Interviewer: The target is acyl carrier protein from Alphaproteobacteria: MSFDRDTAEVKNWMNMFRWVVKLIRDEYGISEEKLTRHAHIDTDIGLSNEQLEEVVEIISKSFSITFPSGTLDELVKFEELCMLAAWMHGLYKRPEYLGDAYVAAVVALNPRAQA

The starting minibinder is: SEAELRERLRRSKARLDRLRRELAEAGGRASPELRQAVRDAEAEHITILAEVAGREFRAMMERLGIYHLLQ

Predicted complex (target, then binder):
Amino acid sequence: MSFDRDTAEVKNWMNMFRWVVKLIRDEYGISEEKLTRHAHIDTDIGLSNEQLEEVVEIISKSFSITFPSGTLDELVKFEELCMLAAWMHGLYKRPEYLGDAYVAAVVALNPRAQA
Amino acid sequence: SEAELRERLRRSKARLDRLRRELAEAGGRASPELRQAVRDAEAEHITILAEVAGREFRAMMERLGIYHLLQ
Repeated sequence: MSFDRDTAEVKNWMNMFRWVVKLIRDEYGISEEKLTRHAHIDTDIGLSNEQLEEVVEIISKSFSITFPSGTLDELVKFEELCMLAAWMHGLYKRPEYLGDAYVAAVVALNPRAQA
Repeated sequence: SEAELRERLRRSKARLDRLRRELAEAGGRASPELRQAVRDAEAEHITILAEVAGREFRAMMERLGIYHLLQ
């Protein structure tokens, strides 16, 4: 089956999103209904800061990616974490709202991320 | 094997849960040795979980044929 690259990237992103939802539900017992795309990471999901750091570490190891330091300070919505992870893994385009310094850091740390 | 890896995952979670209960019961009196054992168990569990989860994700992507569109 042939489909355009934008459609493939959306499917890749959504598959990674569903994987992360499953991870958090299974490891931390968080209800799936709290794990929506627009959930605010710090107020809506119910993860402590320590647990969120663990989630980021698991994602990093699972996908062989490296988040630049300070990434957690910039994240607001749950979907942003998953979009960044997909981009760093090479499965999704660069999110458009990122600053140039952050983009440079990601590209330096993650060979599969497209600038 | 995948079955062996999942058994290791289950055992590492059980060990971590047990040590976390011991840490909670000790409270502020937790020894440095217990605190270190918890950190070690967390690191081990996260490493195994990442391997299992990464394999599952890759298998799903291969089954769906999505990777061929990224090359």

Designer: None of these binders has been made or tested; structures and outcomes alike are computed.

Interviewer: The first trial changes binder alanine 50 to threonine, in helix 2. Does this variant hold the target more tightly?

Designer: Seemingly not; its predicted grip loosens. Neither version has a reliable placement on the target, so contacts can't explain why. The start remains the incumbent, our best so far.

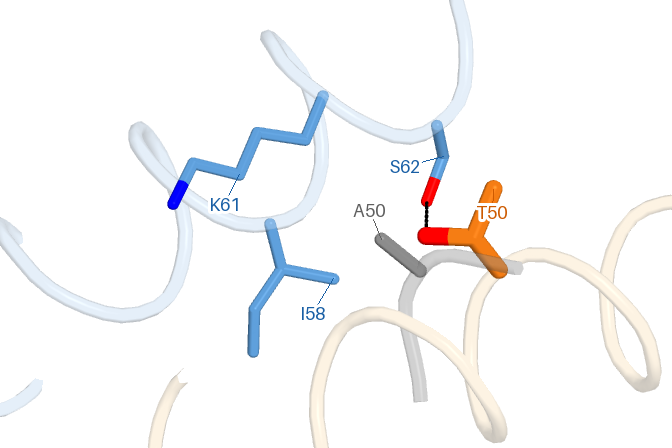
Alanine 50 to threonine near target Ile58, Lys61 and Ser62, with the old side chain gray, the new orange and target residues blue. Here and below, any dashes link polar atoms that lie close in one sampled model; the text goes by what most predictions agree on, which may be fewer bonds.

Interviewer: What is the expected affinity change for histidine 45 to tyrosine with methionine 61 to threonine, both in helix 2?

Designer: A decrease. The binder's placement is still uncertain, leaving no contacts to interpret.

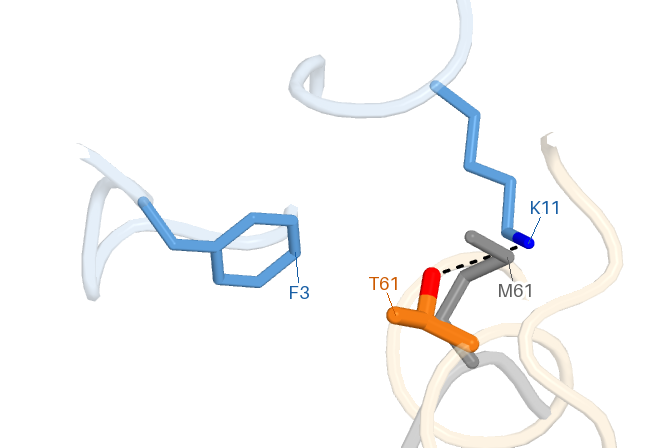
Methionine 61 to threonine near target Phe3 and Lys11, with the old binder overlaid on the new pose.

Interviewer: Is binding lost with methionine 61 to lysine plus isoleucine 66 to tyrosine, in the tail loop?

Designer: Yes, predicted binding declines, again without a trustworthy pose to explain it.

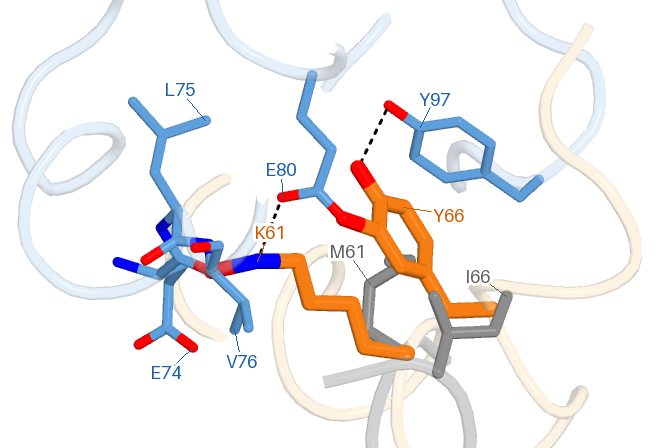
Methionine 61 to lysine and isoleucine 66 to tyrosine near target Glu74, Glu80 and Tyr97, with the old binder overlaid.

Interviewer: How would alanine 53 to lysine, in helix 2, change engagement with the target?

Designer: It greatly strengthens predicted engagement, and becomes the incumbent. A credible pose emerges: Lys53 forms a salt bridge with target Asp26, rests against Trp19 and Leu23, and makes a backbone hydrogen bond with Trp19. Lysine probably suits this spot because its hydrocarbon stem covers hydrophobic residues while its tip reaches the acid, despite the target's positive Lys22 nearby.

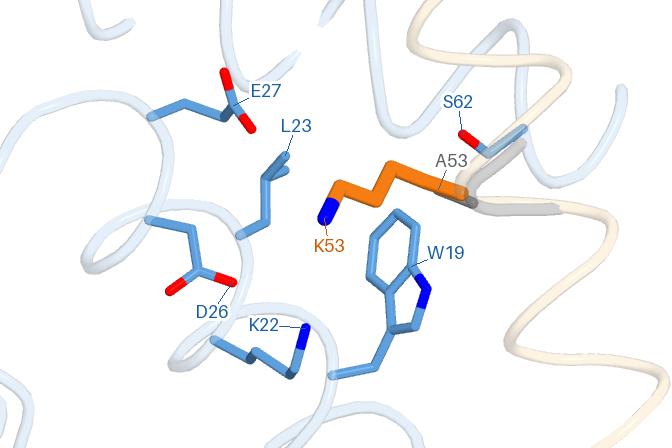
Alanine 53 to lysine near target Trp19, Lys22, Leu23 and Asp26.

Interviewer: Binder Ile46 lies against target Glu54, Glu57, Ile58 and Lys61, while the tail's His68 only grazes the target. Do isoleucine 46 to arginine and histidine 68 to tryptophan tighten the hold?

Designer: Seemingly not; the modelled grip loosens sharply, and the pose becomes unreliable. Arginine may fit poorly where isoleucine nestles, but tryptophan could share the blame.

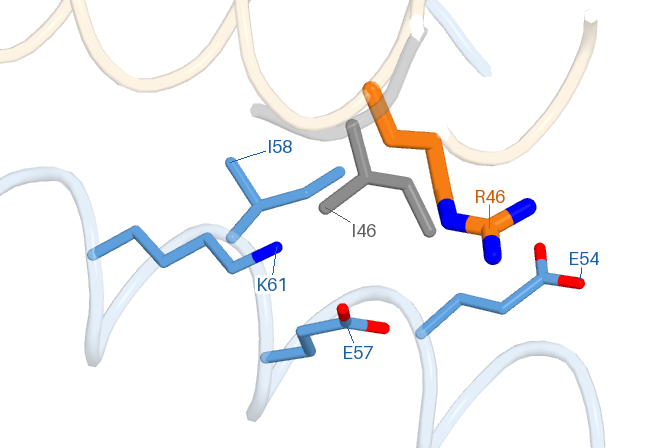
Isoleucine 46 to arginine near target Glu54, Glu57, Ile58 and Lys61.

Interviewer: Binder Leu49 touches target Glu27 and Ile58, and Met60 touches target Asn15. What is the expected affinity change for leucine 49 to valine with methionine 60 to serine?

Designer: A decrease. Val49 keeps the same partners, but Ser60 has no steady contact, and Lys53 leaves target Leu23. The shorter side chains probably cover less surface.

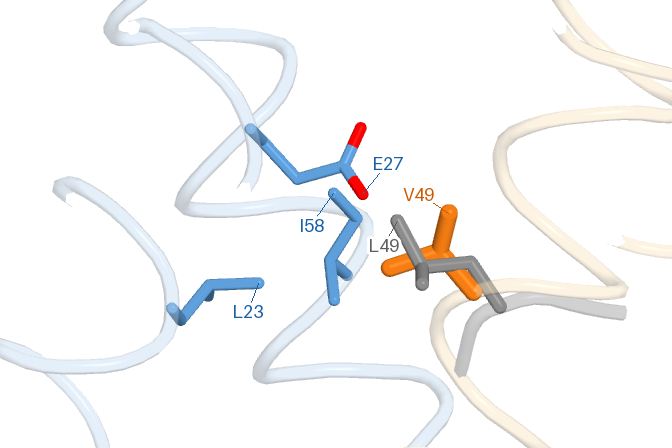
Leucine 49 to valine near target Leu23, Glu27 and Ile58.

Interviewer: Binder Phe57, in helix 2, sits among target Asn15, Met16, Trp19, Phe63 and Leu91. Is binding lost with phenylalanine 57 to tyrosine?

Designer: Yes, computed binding declines. Tyr57 gains a hydrogen bond to target His89, but the pose shifts and the ring leaves Asn15, Met16 and Leu91. This largely hydrophobic pocket seems to accommodate a hydroxyl poorly.

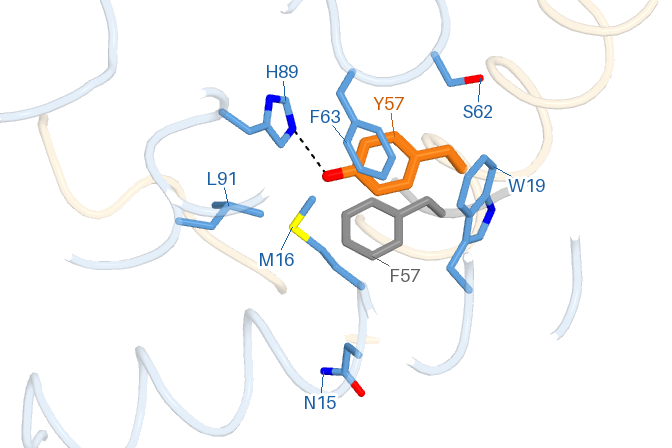
Phenylalanine 57 to tyrosine near target Met16, Trp19, Phe63 and His89.

Interviewer: How would lysine 53 to isoleucine, replacing the partner of target Asp26, change engagement?

Designer: It weakens predicted engagement. Ile53 touches target Leu23 and Ser62 but lacks the salt bridge and the Trp19 contacts. A new bridge from binder Lys13 to target Glu27 apparently can't compensate.

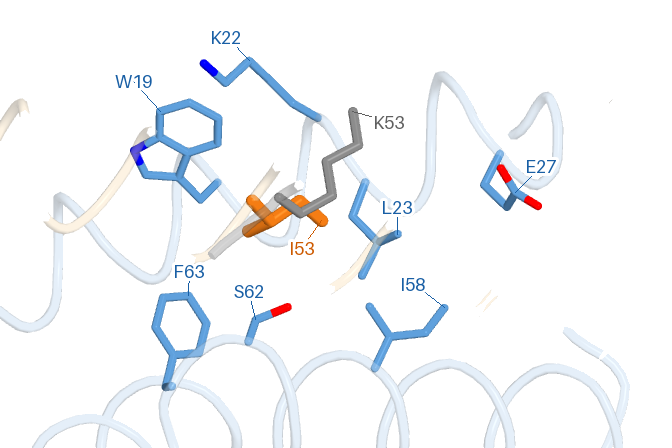
Lysine 53 to isoleucine near target Trp19, Leu23 and Ser62.

Interviewer: Take lysine 53 to tyrosine with leucine 69 to serine, where the tail meets target Leu91 and Arg112. Does that variant hold more tightly?

Designer: Seemingly not; its predicted grip loosens. Tyr53 still covers target Trp19 and Leu23 and hydrogen-bonds to Glu27, but the Asp26 bridge is gone. Binder Ser69 has no lasting contact. Either loss could matter.

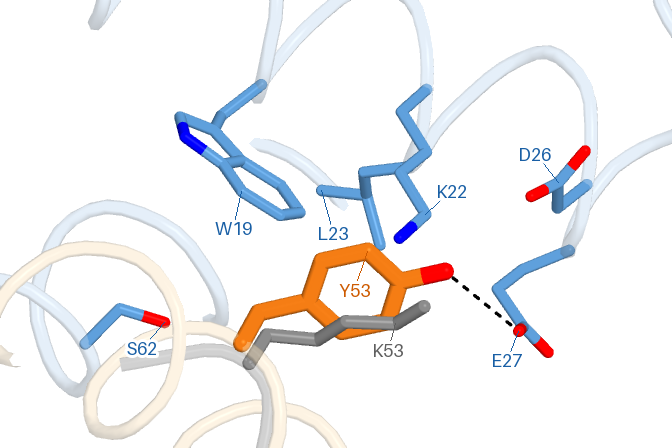
Lysine 53 to tyrosine near target Trp19, Leu23, Asp26 and Glu27.

Interviewer: Binder Ala50 tucks against target Ile58 and Lys61, with a backbone hydrogen bond to Ser62. Binder Met61 touches target Asn12 and Asn15. What affinity change is expected for alanine 50 to tryptophan with methionine 61 to leucine?

Designer: A decrease. The pose shifts, that hydrogen bond disappears, Leu61 moves to target His89 and Leu91, and binder Ile46 loses most of its packing. Tryptophan's bulk may displace the helix, though the changes aren't separated.

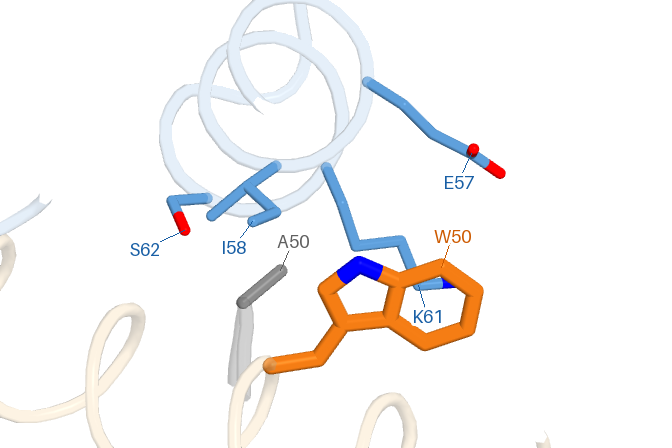
Alanine 50 to tryptophan near target Glu57, Ile58, Lys61 and Ser62.

Interviewer: Is binding lost with phenylalanine 57 to valine, in the pocket around target Trp19 and Phe63?

Designer: Yes, predicted binding declines steeply, and no dependable pose remains. Valine is probably too small to fill the ring's space.

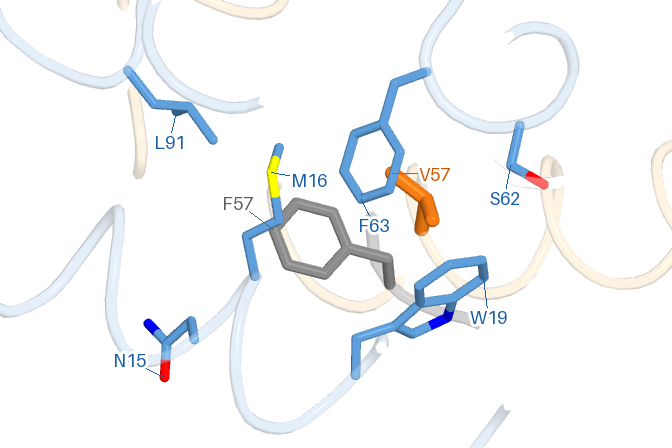
Phenylalanine 57 to valine near target Met16, Trp19, Phe63 and Leu91.

Interviewer: In helix 2, Glu42 sits near the similarly charged target Glu54, and binder His45 has no steady partner. How would glutamate 42 to lysine with histidine 45 to tyrosine change engagement?

Designer: It strengthens modelled engagement, so both join Lys53 in the incumbent. Lys42 forms salt bridges with target Glu50 and Glu54, Tyr45 hydrogen-bonds to target Glu27, and the tail's Gln71 meets target Arg112. Turning repulsion into attraction plausibly helps, but neither change can be credited alone.

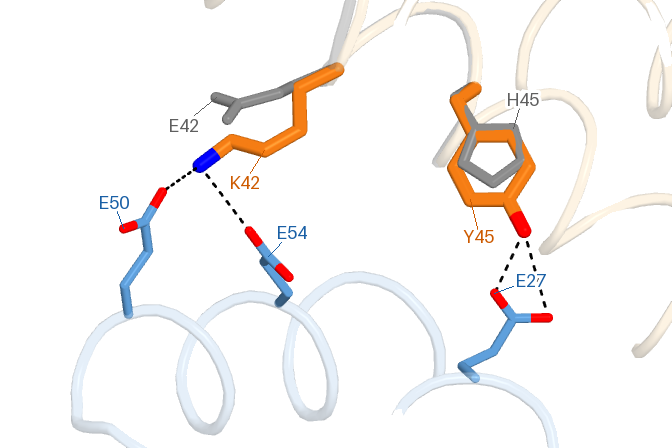
Glutamate 42 to lysine and histidine 45 to tyrosine near target Glu27, Glu50 and Glu54.

Interviewer: Binder Ala50 still bonds to target Ser62, and the tail's Leu70 touches target Leu91. Do alanine 50 to proline and leucine 70 to phenylalanine tighten the hold?

Designer: Seemingly not; the predicted grip loosens greatly. Phe70 adds contacts with target Phe3, Arg5, Ala8 and Glu9, but binder Pro50 loses the backbone hydrogen bond. Proline tends to distort helices, which may outweigh the extra tail contacts.

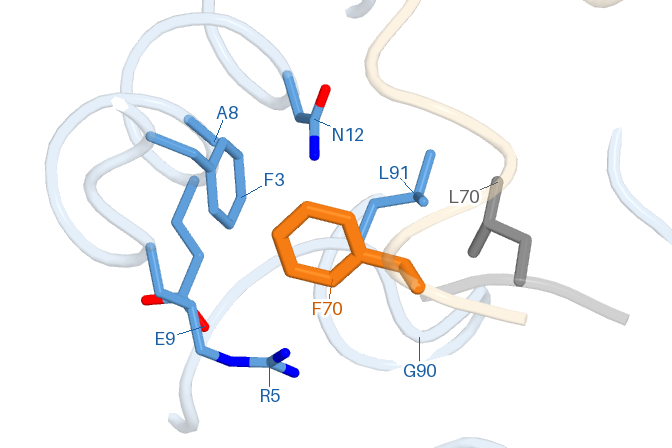
Leucine 70 to phenylalanine near target Phe3, Arg5 and Leu91, with the old binder overlaid.

Interviewer: Binder Arg20, in helix 1, forms a salt bridge with target Glu54. What affinity change is expected for arginine 20 to asparagine with alanine 50 to histidine?

Designer: A large decrease, with no reliable placement. Removing the bridge, crowding target Ile58 and Lys61, or both could be responsible.

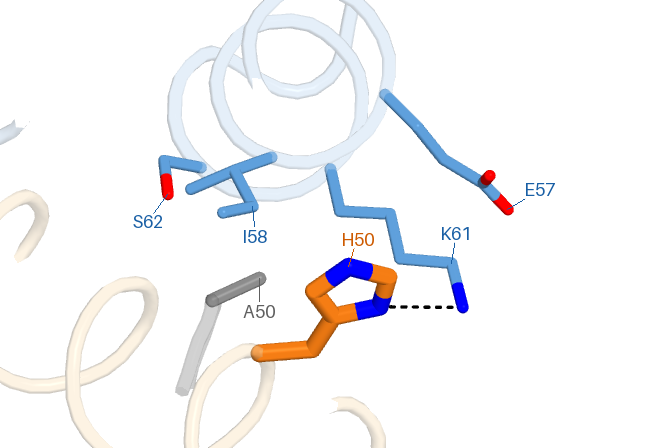
Alanine 50 to histidine near target Glu57, Ile58, Lys61 and Ser62.

Interviewer: Binder Ile46 and Leu49 both lean on target Ile58. Is binding lost with isoleucine 46 to valine and leucine 49 to phenylalanine?

Designer: Yes, computed binding falls sharply, and the pose becomes uncertain. Both replacements are hydrophobic, which suggests that shape matters here too.

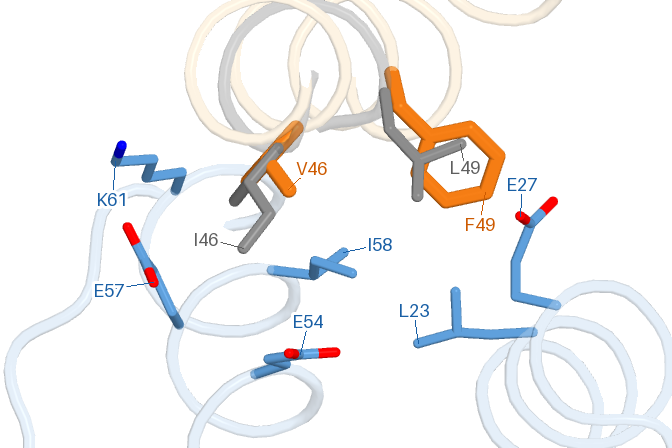
Isoleucine 46 to valine and leucine 49 to phenylalanine near target Glu27, Glu54 and Ile58.

Interviewer: How would glycine 65 to glutamate, at a loop position without steady target contact, change engagement?

Designer: It leaves predicted engagement about the same, so the incumbent stays. Glu65 finds no partner either. Binder Tyr67, Leu70 and Gln71 lose their contacts with target His89, Leu91 and Arg112, respectively, suggesting that these contribute little.

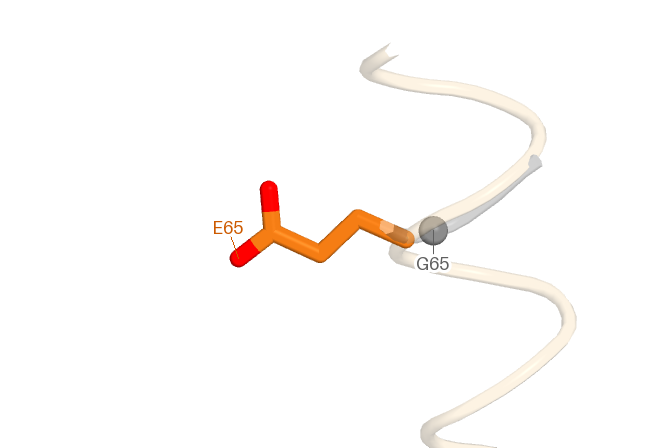
Glycine 65 to glutamate, with no target residue close enough to draw.

Interviewer: Which design is best overall?

Designer: The one combining alanine 53 to lysine, glutamate 42 to lysine and histidine 45 to tyrosine. It has a confidently modelled interface and far better predicted binding than the start.

Its sequence is: SEAELRERLRRSKARLDRLRRELAEAGGRASPELRQAVRDAKAEYITILAEVKGREFRAMMERLGIYHLLQ

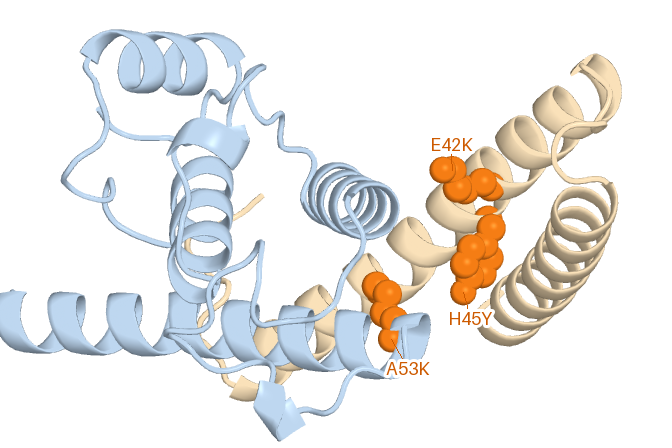
The final complex, with the target pale blue, the binder pale orange and the changed side chains as orange spheres.

Interviewer: What does this target want from a binder?

Designer: The predictions favor an interface carried by helix 2. The clearest preferences are lysine at 53, reaching target Asp26 while covering Trp19, and phenylalanine at 57, filling the hydrophobic pocket.

Evidence elsewhere comes mostly from paired changes. It favors a small alanine at 50, with aliphatic Ile46 and Leu49 against target Ile58. The target's acidic Glu50, Glu54 and Glu27 appear to suit positive or hydrogen-bonding partners, supplied by binder Arg20, Lys42 and Tyr45. Binder Met60 and Met61 provide long, flexible cover for target Asn15.

The predictions discourage bulk or proline at 50, an uncharged residue at 53, and shrinking the side chain at 57 or adding a hydroxyl to it. Extra contacts elsewhere don't seem to make up for disturbing those positions.